Researcher: An aspartate in one of the target's loops stands out, with a cluster of light-chain residues gathered around it. The target is a DUF995 domain-containing protein from Paracoccaceae, and the binder is an antibody Fv.

Target: MRISFLAFLLTAATLAAAEETPVSTETFRAYAEGWTLYFEEDGEPFGAEAFRRDGTVTWKPEGGPCIDGVWGGDETGRICFLYPEAMACWRITRDGDGKIARMEDGSLEIRIVGRDRRPLVCGDEPAI

Starting design: VH: DVQLQESGPSLVKPSQTLSLTCSVTGDLMFPPALSWIRKFPGNRLEYMGYVFYNDNAFYNPSLKSRISITRDTSKNQYYLDLNSVTTEDTATYYCANIGLEYWGQGTLVTVSA VL: DIVLTQSPATLSVTPGNSVSLSCRASQSIYESLHWYQQKSHESPRLLIKYASTLESGIPSRFRGRGRGTRFRLSINSVETEDFGMYFCQQDKKFPFTFGGGTKLEIK

Modelled complex:
């Protein structure tokens, strides 16, 4: 007669997954530098951004041309991107294994869904 | 900790080029771009343009092709050139970081014959 | 260009009273609206970023609100140091633009 009752192991993991936590500038820099990050909005491809160690970036919106820019962050965790005709600032949070970026102007929420070391393929290719 | 300071002539004749320098103490790393803004008599502010990390600059279309913004990173200096000035270019000129959080003290430039 | 229209052009107030300043955008800029103060012979001073976020070192009597096309700056219990010009500014779309300003003056 042995009845082993181990709800004990089932309860430990749920608290960490339920709550978003802020990602600092330092943590995001370590995550992004040297990588290409891939983004989705509402489960649909949104674009990709290549991060270089000198603070330069290349943004490729889904279905659009590459756009070169720069980025940085402050001590409060505000992450800003500057492109030729636009500036966008974001807050990053960790949501379980994923990351959510919310534009500070309230216009947009996107997810970081992956990263790799591959360079972006930009739209300077000749017409067929 | 960032300080910006504009310098240049206070009087420029019509049809000449207005040339100003912004000297930066400290680091504009976030993001590394510098803006020029001017304030006309009557308190109207105009964003003139900015110069970007690799010497690319972007200009308010209202200035057409009269404006040039450049930089010298070895001196931590940024430059404004405005060609073919008229009395309508009389204003206080400011440099600021791209986020407009840090401003120079401003320099009044009068365009007069 | 995105036009920012500030009203009123001039606002007279007795110190200790509260005021509210308006800024209206010609199209939605979401919360990409920032507020500046400029006193005589001084450079503009950033007060509020992103419609409502108070900058470090700015007194809590300043409060911003709004989203889209309509924005307000409130000053609770105006102090003598608050008199001067107030500008709204947008950076949602280039070229970045400023409102025409509101002059806050002693009554």
């Amino acid at each position: 007669m042995r009845i082993s009752f181990l709800a004990f192991l089932l309860t430990a993991a749920t608290l960490a997954a339920a709550e978003e936590t802020p990602v600092s500038t330092e943590t995001f820099r370590a995550y992004a530098e040297g990588w290409t990050l891939y983004f989705e909005e509402d489960g649909e491809p949104f674009g990709a951004e290549a991060f270089r160690r000198d603070g330069t970036v290349t943004w490729k919106p889904e279905g659009g041309p590459c756009i070169d820019g720069v980025w940085g962050g402050d001590e409060t965790g505000r992450i800003c991107f500057l492109y030729p005709e636009a500036m966008a600032c974001w807050r990053i949070t960790r949501d379980g294994d994923g990351k959510i970026a919310r534009m500070e102007d309230g216009s947009l929420e996107i997810r970081i869904v992956g990263r790799d070391r591959r360079p972006l393929v930009c739209g300077d290719e000749p017409a067929i | 900790d960032v300080q910006l300071q504009e310098s240049g002539p206070s009087l420029v004749k019509p049809s000449q080029t207005l040339s100003l320098t912004c000297s930066v103490t400290g680091d504009l790393m976030f993001p590394p771009a510098l803006s020029w803004i001017r304030k006309f008599p009557g308190n109207r502010l105009e964003y003139m343009g900015y110069v970007f990390y690799n010497d690319n600059a972007f200009y308010n279309p209202s200035l057409k092709s009269r404006i040039s913004i450049t930089r010298d990173t070895s001196k931590n200096q940024y430059y404004l050139d405005l060609n073919s000035v008229t009395t309508e270019d009389t204003a206080t000129y400011y440099c600021a970081n791209i986020g407009l959080e840090y401003w120079g003290q401003g320099t009044l430039v009068t365009v007069s014959a | 260009d995105i036009v920012l229209t500030q009203s009123p052009a001039t606002l007279s107030v007795t110190p200790g009273n509260s005021v509210s300043l308006s800024c209206r955008a010609s199209q939605s800029i979401y919360e990409s609206l920032h507020w500046y103060q400029q006193k005589s012979h001084e450079s503009p001073r950033l007060l509020i970023k992103y419609a409502s976020t108070l900058e470090s070192g700015i007194p809590s009597r300043f409060r911003g609100r709004g989203r889209g096309t309509r924005f307000r700056l409130s000053i609770n219990s105006v102090e003598t140091e608050d008199f001067g010009m107030y500008f709204c500014q947008q950076d949602k779309k280039f070229p970045f633009t400023f409102g025409g300003g509101t002059k806050l003056e002693i009554k």

How do they meet?

Modeller: Every structure and outcome here is computed, and none is measured. Numbering runs sequentially along each chain; HC and LC mark the antibody's heavy and light chains, and unmarked residues are the target's. Your aspartate is Asp105, which hydrogen-bonds with LC Ser32 and the LC Glu31 backbone and forms a salt bridge with LC Lys92. The heavy chain covers strands bearing Val70, Gly72, Gly73, Leu82 and Met87. Each variant is compared with its parent, the best design so far.

Researcher: What do HC Asn56Thr in CDR-H2 and HC Ile98Pro and HC Gly99Leu in CDR-H3 do together?

Modeller: The modelled interface improves, and this variant becomes the parent. HC Leu99 rests against Met87 and Cys89, where glycine has no lasting contact. HC Pro98 keeps isoleucine's contact with Leu82 but gives up Met87, and neither residue at HC 56 steadily touches the target. Elsewhere, LC Phe96 gains Met87, LC Tyr50 loses Cys89, and LC Lys49 approaches the similarly charged Arg78. Leucine covering nonpolar, sulfur-containing side chains is a plausible benefit, but no single swap can take the credit.

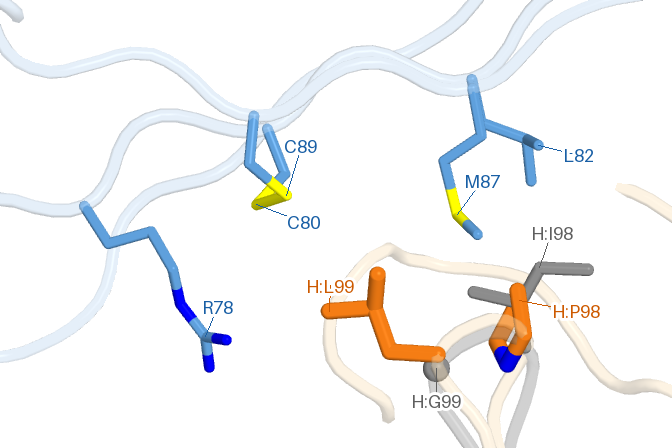
HC Ile98Pro and HC Gly99Leu beside Arg78, Cys80, Leu82, Met87 and Cys89, with old side chains gray, new ones orange and target residues blue. Only one of the repeated predictions is pictured each time, with dashes for its possible hydrogen bonds; the text counts only contacts that most of the models share.

Researcher: What about HC Pro32Ser in CDR-H1 with LC Tyr50Phe in CDR-L2?

Modeller: Predicted binding is about the same, so the parent stays. Serine loses proline's contact with Val70, while phenylalanine keeps tyrosine's contacts with Glu104 and Asp105 and adds Cys89. HC Met29 also settles along Gly72 to Asp74 as HC Phe30 leaves the glycines. The gains and losses may cancel.

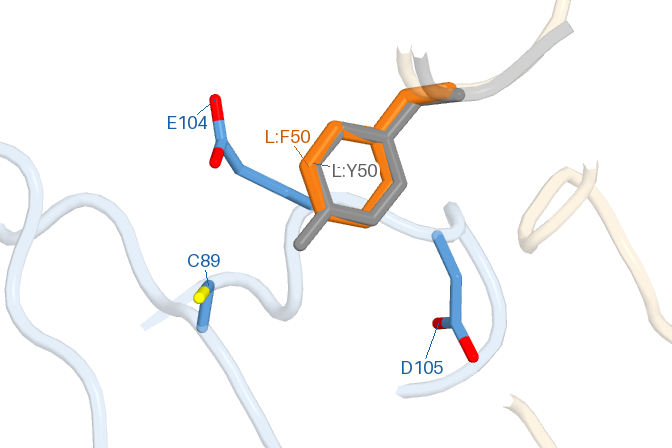
LC Tyr50Phe with target residues Cys89, Glu104 and Asp105.

Researcher: How does LC Lys92Ser in CDR-L3 fare?

Modeller: It is predicted to bind more weakly and is dropped. Lysine pairs with the charge of Asp105 and hydrogen-bonds to Ser107, whereas serine makes no stable contact. It is probably too short to reach this loop.

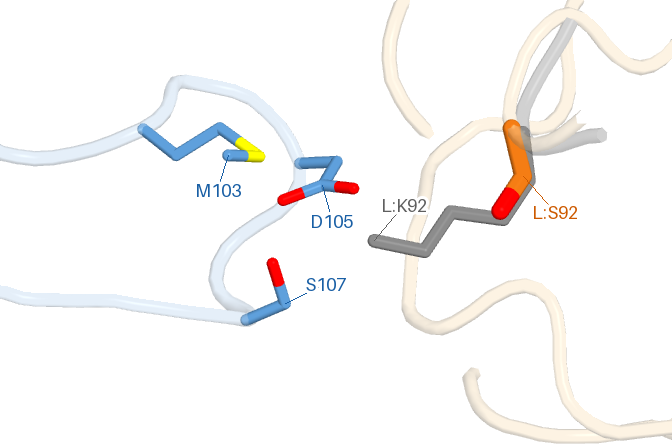
LC Lys92Ser near Met103, Asp105 and Ser107.

Researcher: And LC Ser32Arg in CDR-L1?

Modeller: The calculation disfavors it, so serine stays. Arginine trades serine's hydrogen bond to Asp105 for packing and a salt bridge there, plus a hydrogen bond to the Met87 backbone. But LC Tyr30 comes off Asp105, LC Glu31 loses its backbone bond to that residue, and framework residue LC Arg67 loses its bond to the Gly106 backbone. The long side chain seems to disturb its neighbors more than its attractive charge repays.

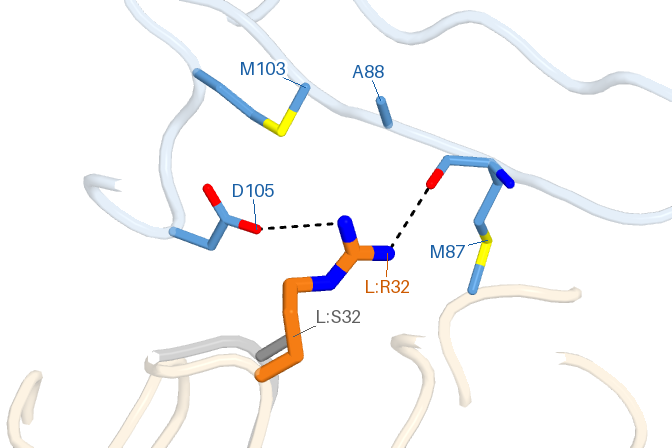
LC Ser32Arg alongside Met87, Ala88, Met103 and Asp105.

Researcher: What happens with HC Phe52Leu in CDR-H2?

Modeller: This variant is predicted to bind more tightly and takes over as parent. Phenylalanine spreads across Gly69, Val70, Leu82 and Tyr83, while leucine concentrates on Val70 and Leu82. Around it, HC Pro31 picks up Cys80, HC Pro32 picks up Trp71, and HC Tyr50 exchanges its Leu82 contact for a hydrogen bond to the Ala86 backbone. A smaller side chain that is still hydrophobic may let the surrounding loops sit better on the strands.

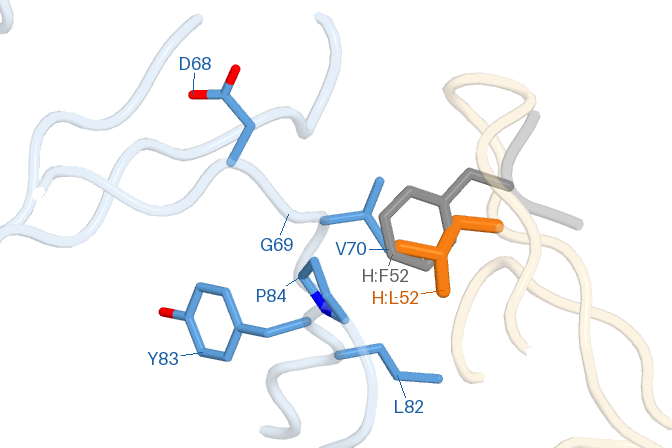
HC Phe52Leu with Gly69, Val70, Leu82 and Tyr83 among the target residues shown.

Researcher: What does HC Pro98His do in CDR-H3?

Modeller: The modelled interface deteriorates sharply, and proline is retained. In this parent, proline touches Leu82 and Met87; histidine keeps only Leu82. The losses extend to CDR-H1, where HC Pro31 leaves Cys80 and HC Pro32 leaves Val70 and Trp71. A bulky polar ring may fit this nonpolar patch poorly, and the loop may also miss proline's rigidity.

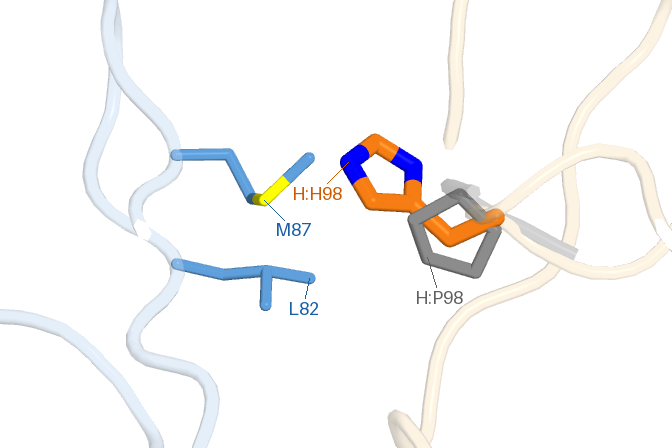
HC Pro98His next to Leu82 and Met87.

Researcher: Suppose HC Tyr50Leu in CDR-H2 is combined with LC Ser32Pro?

Modeller: The pair is strongly disfavored by the calculation, and neither swap is kept. Tyrosine hydrogen-bonds to the backbone at Tyr83, Glu85 and Ala86; leucine, lacking a hydroxyl, lies against Leu82 instead. Proline loses serine's bond to Asp105, and the LC Glu31 backbone bond goes too. HC Tyr53 replaces HC Asn54 on Val70, and HC Pro32 loses Trp71. Both chains give up hydrogen bonds, so either swap or both could be responsible.

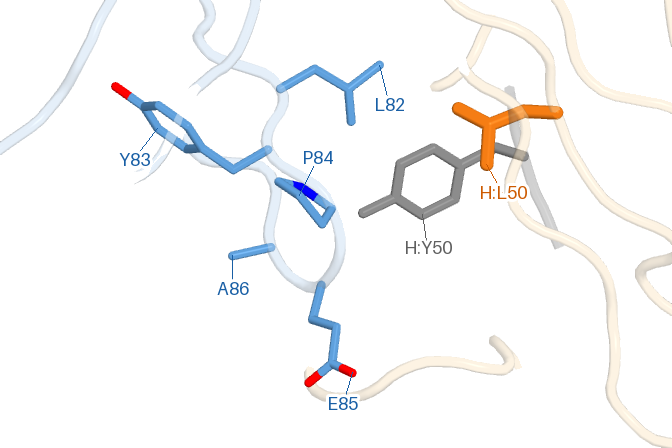
HC Tyr50Leu beside the target stretch from Leu82 to Ala86.

Researcher: How about LC Phe94Asp in CDR-L3?

Modeller: It is predicted to bind far more weakly, so the parent stands. Phenylalanine lies against Glu85, but aspartate only grazes Glu85 and Ala86, and HC Tyr50 loses its bonds to their backbone. The swap removes a broad packing surface and puts a negative charge near a glutamate, and both changes probably hurt.

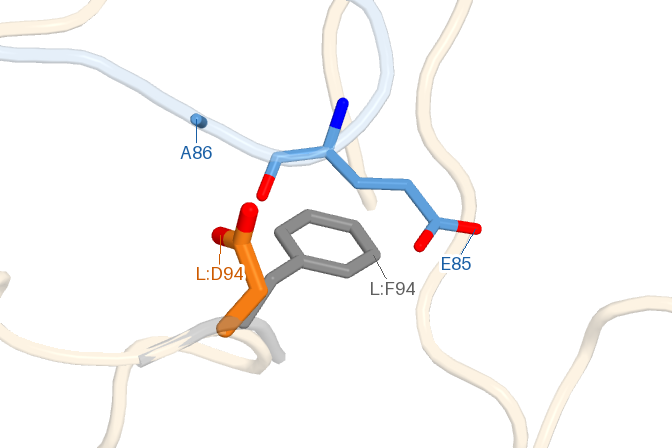
LC Phe94Asp with target residues Glu85 and Ala86.

Researcher: What comes of HC Met29Ile in CDR-H1 with HC Phe58Ala in CDR-H2?

Modeller: The calculation favors this variant, and both swaps carry forward. Neither methionine nor isoleucine at HC 29 holds a contact with the target. At HC 58, phenylalanine touches Pro84 and Glu85, and alanine only Glu85. The contacts do not explain the gain, and the swaps' effects cannot be separated.

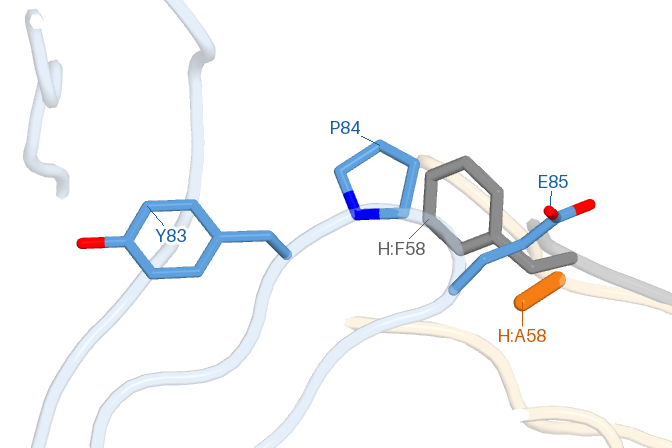
HC Phe58Ala near Tyr83, Pro84 and Glu85.

Researcher: And HC Phe30Gln in CDR-H1 together with HC Tyr50Ile?

Modeller: The modelled interface deteriorates, and the variant is set aside. Phenylalanine covers Gly72, Gly73, Asp74, Arg78 and Cys80, whereas glutamine just brushes Trp71 and the glycines. Isoleucine skims Leu82 and Pro84 without tyrosine's bonds to the Tyr83 and Ala86 backbone. HC Pro31 and HC Leu99 gain some packing, while HC Pro32 and HC Asn54 lose some. Glycines leave a strand's backbone open to a flat ring, so losing phenylalanine could matter, as could losing the hydroxyl.

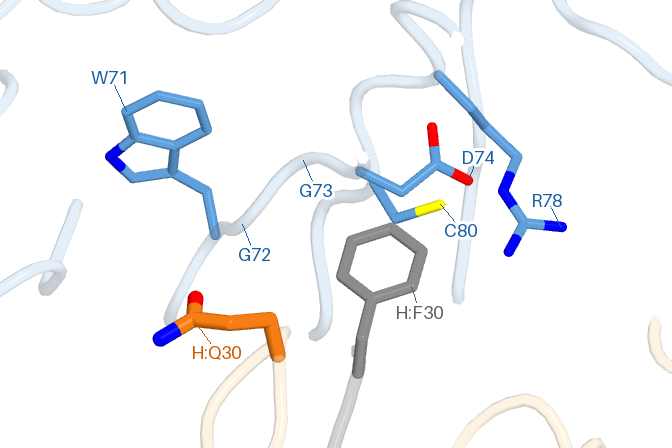
HC Phe30Gln with Trp71, Gly72, Gly73, Asp74, Arg78 and Cys80.

Researcher: What is the result for LC Ser32Gln?

Modeller: It is predicted to bind more weakly, leaving the parent in place. Glutamine touches Asp105 but does not reproduce serine's hydrogen bond, and an added contact between HC Pro98 and Met87 does not compensate. Being polar seems insufficient here, since the donor must also sit at a suitable distance.

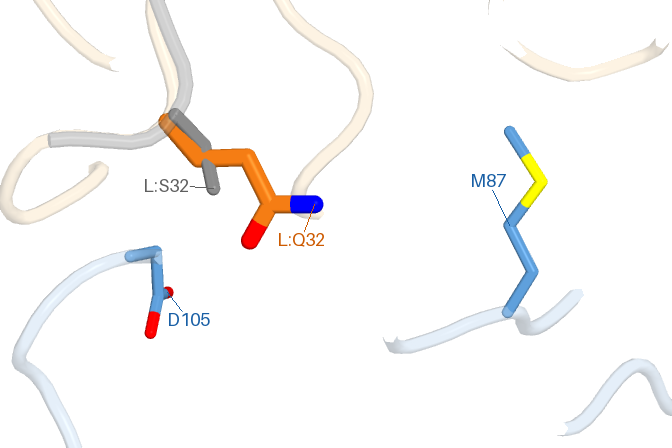
LC Ser32Gln beside Met87 and Asp105.

Researcher: Where does LC Lys92Phe come out?

Modeller: The calculation has no clear preference, so lysine stays. Phenylalanine makes only glancing contact with Asp105, losing the salt bridge and the Ser107 hydrogen bond, while HC Pro98 gains Met87. The charge therefore looks dispensable. Since serine is disfavored here, side-chain size may matter, though the contacts do not establish that.

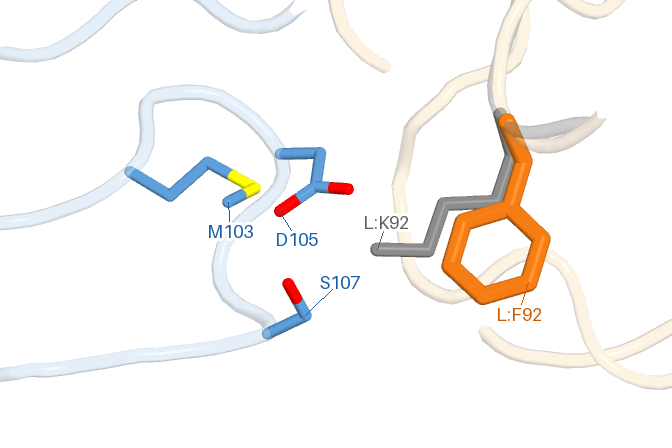
LC Lys92Phe alongside Met103, Asp105 and Ser107.

Researcher: What does LC Ser32Lys give?

Modeller: It is disfavored by the calculation and is not adopted. Lysine leans on Asp105 and bonds to the Met87 backbone in place of serine's bond to Asp105. HC Pro98 gains Met87, but hydrogen bonds disappear between LC Glu31 and Asp105, LC Arg67 and Gly106, and LC Lys92 and Ser107. As with arginine, a long side chain appears to unsettle the surrounding network.

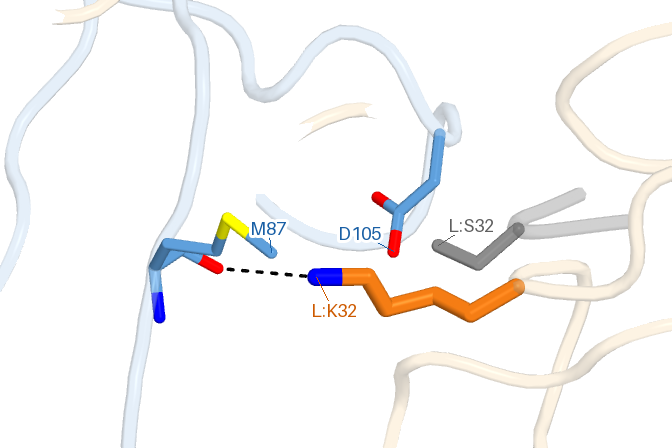
LC Ser32Lys with target residues Met87 and Asp105.

Researcher: And LC Tyr30His in CDR-L1?

Modeller: Predicted binding is essentially unchanged, and the parent remains. Histidine keeps tyrosine's contact with Ser107 but not Asp105, and LC Arg67 loses its bond to Gly106. Those contacts may contribute little.

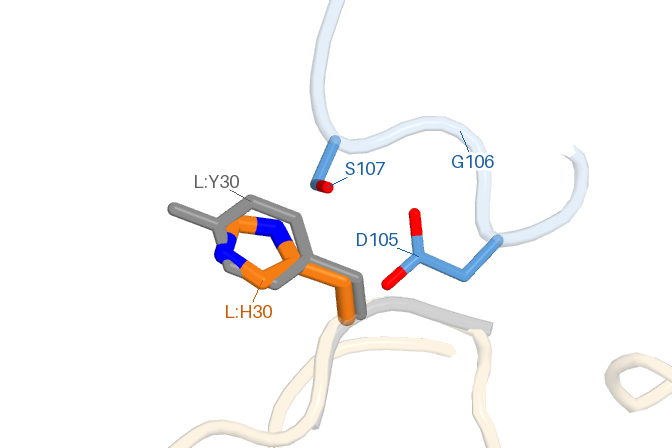
LC Tyr30His near Asp105, Gly106 and Ser107.

Researcher: Which design is best overall?

Modeller: The one carrying HC Met29Ile, HC Phe52Leu, HC Asn56Thr, HC Phe58Ala, HC Ile98Pro and HC Gly99Leu, with the light chain unchanged. It is predicted to bind far more tightly than the start, and its interface is modelled with confidence.

Final design: VH: DVQLQESGPSLVKPSQTLSLTCSVTGDLIFPPALSWIRKFPGNRLEYMGYVLYNDTAAYNPSLKSRISITRDTSKNQYYLDLNSVTTEDTATYYCANPLLEYWGQGTLVTVSA VL: DIVLTQSPATLSVTPGNSVSLSCRASQSIYESLHWYQQKSHESPRLLIKYASTLESGIPSRFRGRGRGTRFRLSINSVETEDFGMYFCQQDKKFPFTFGGGTKLEIK

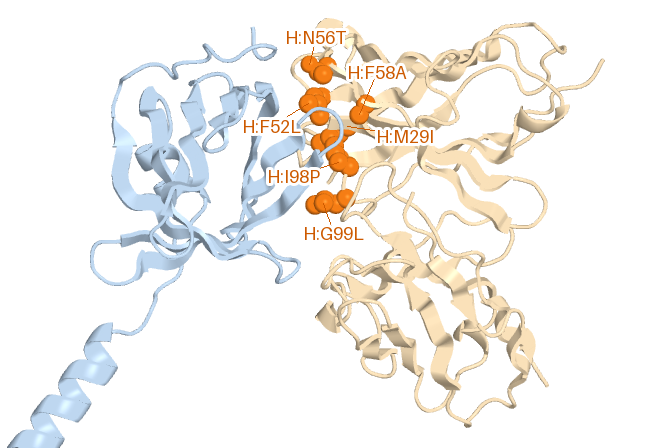
The whole final complex, with the target pale blue, the binder pale orange and side chains that differ from the start as orange spheres.

Researcher: So what does this target want from a binder?

Modeller: Over the strands, the predictions favor nonpolar side chains of moderate size: HC Leu52 on Val70 and Leu82, HC Pro98 on Leu82, and HC Leu99 on Met87 and Cys89. They favor rings at HC Phe30, over the glycines, and LC Phe94, against Glu85, with HC Tyr50 bonding to the backbone around that glutamate. The support for HC 30, 50 and 99 comes only from combined swaps. At Asp105, they favor a small hydrogen-bonding serine at LC 32 and a larger residue at LC 92, where lysine and phenylalanine fare alike. They argue against long side chains at LC 32, serine at LC 92, histidine at HC 98 and aspartate at LC 94.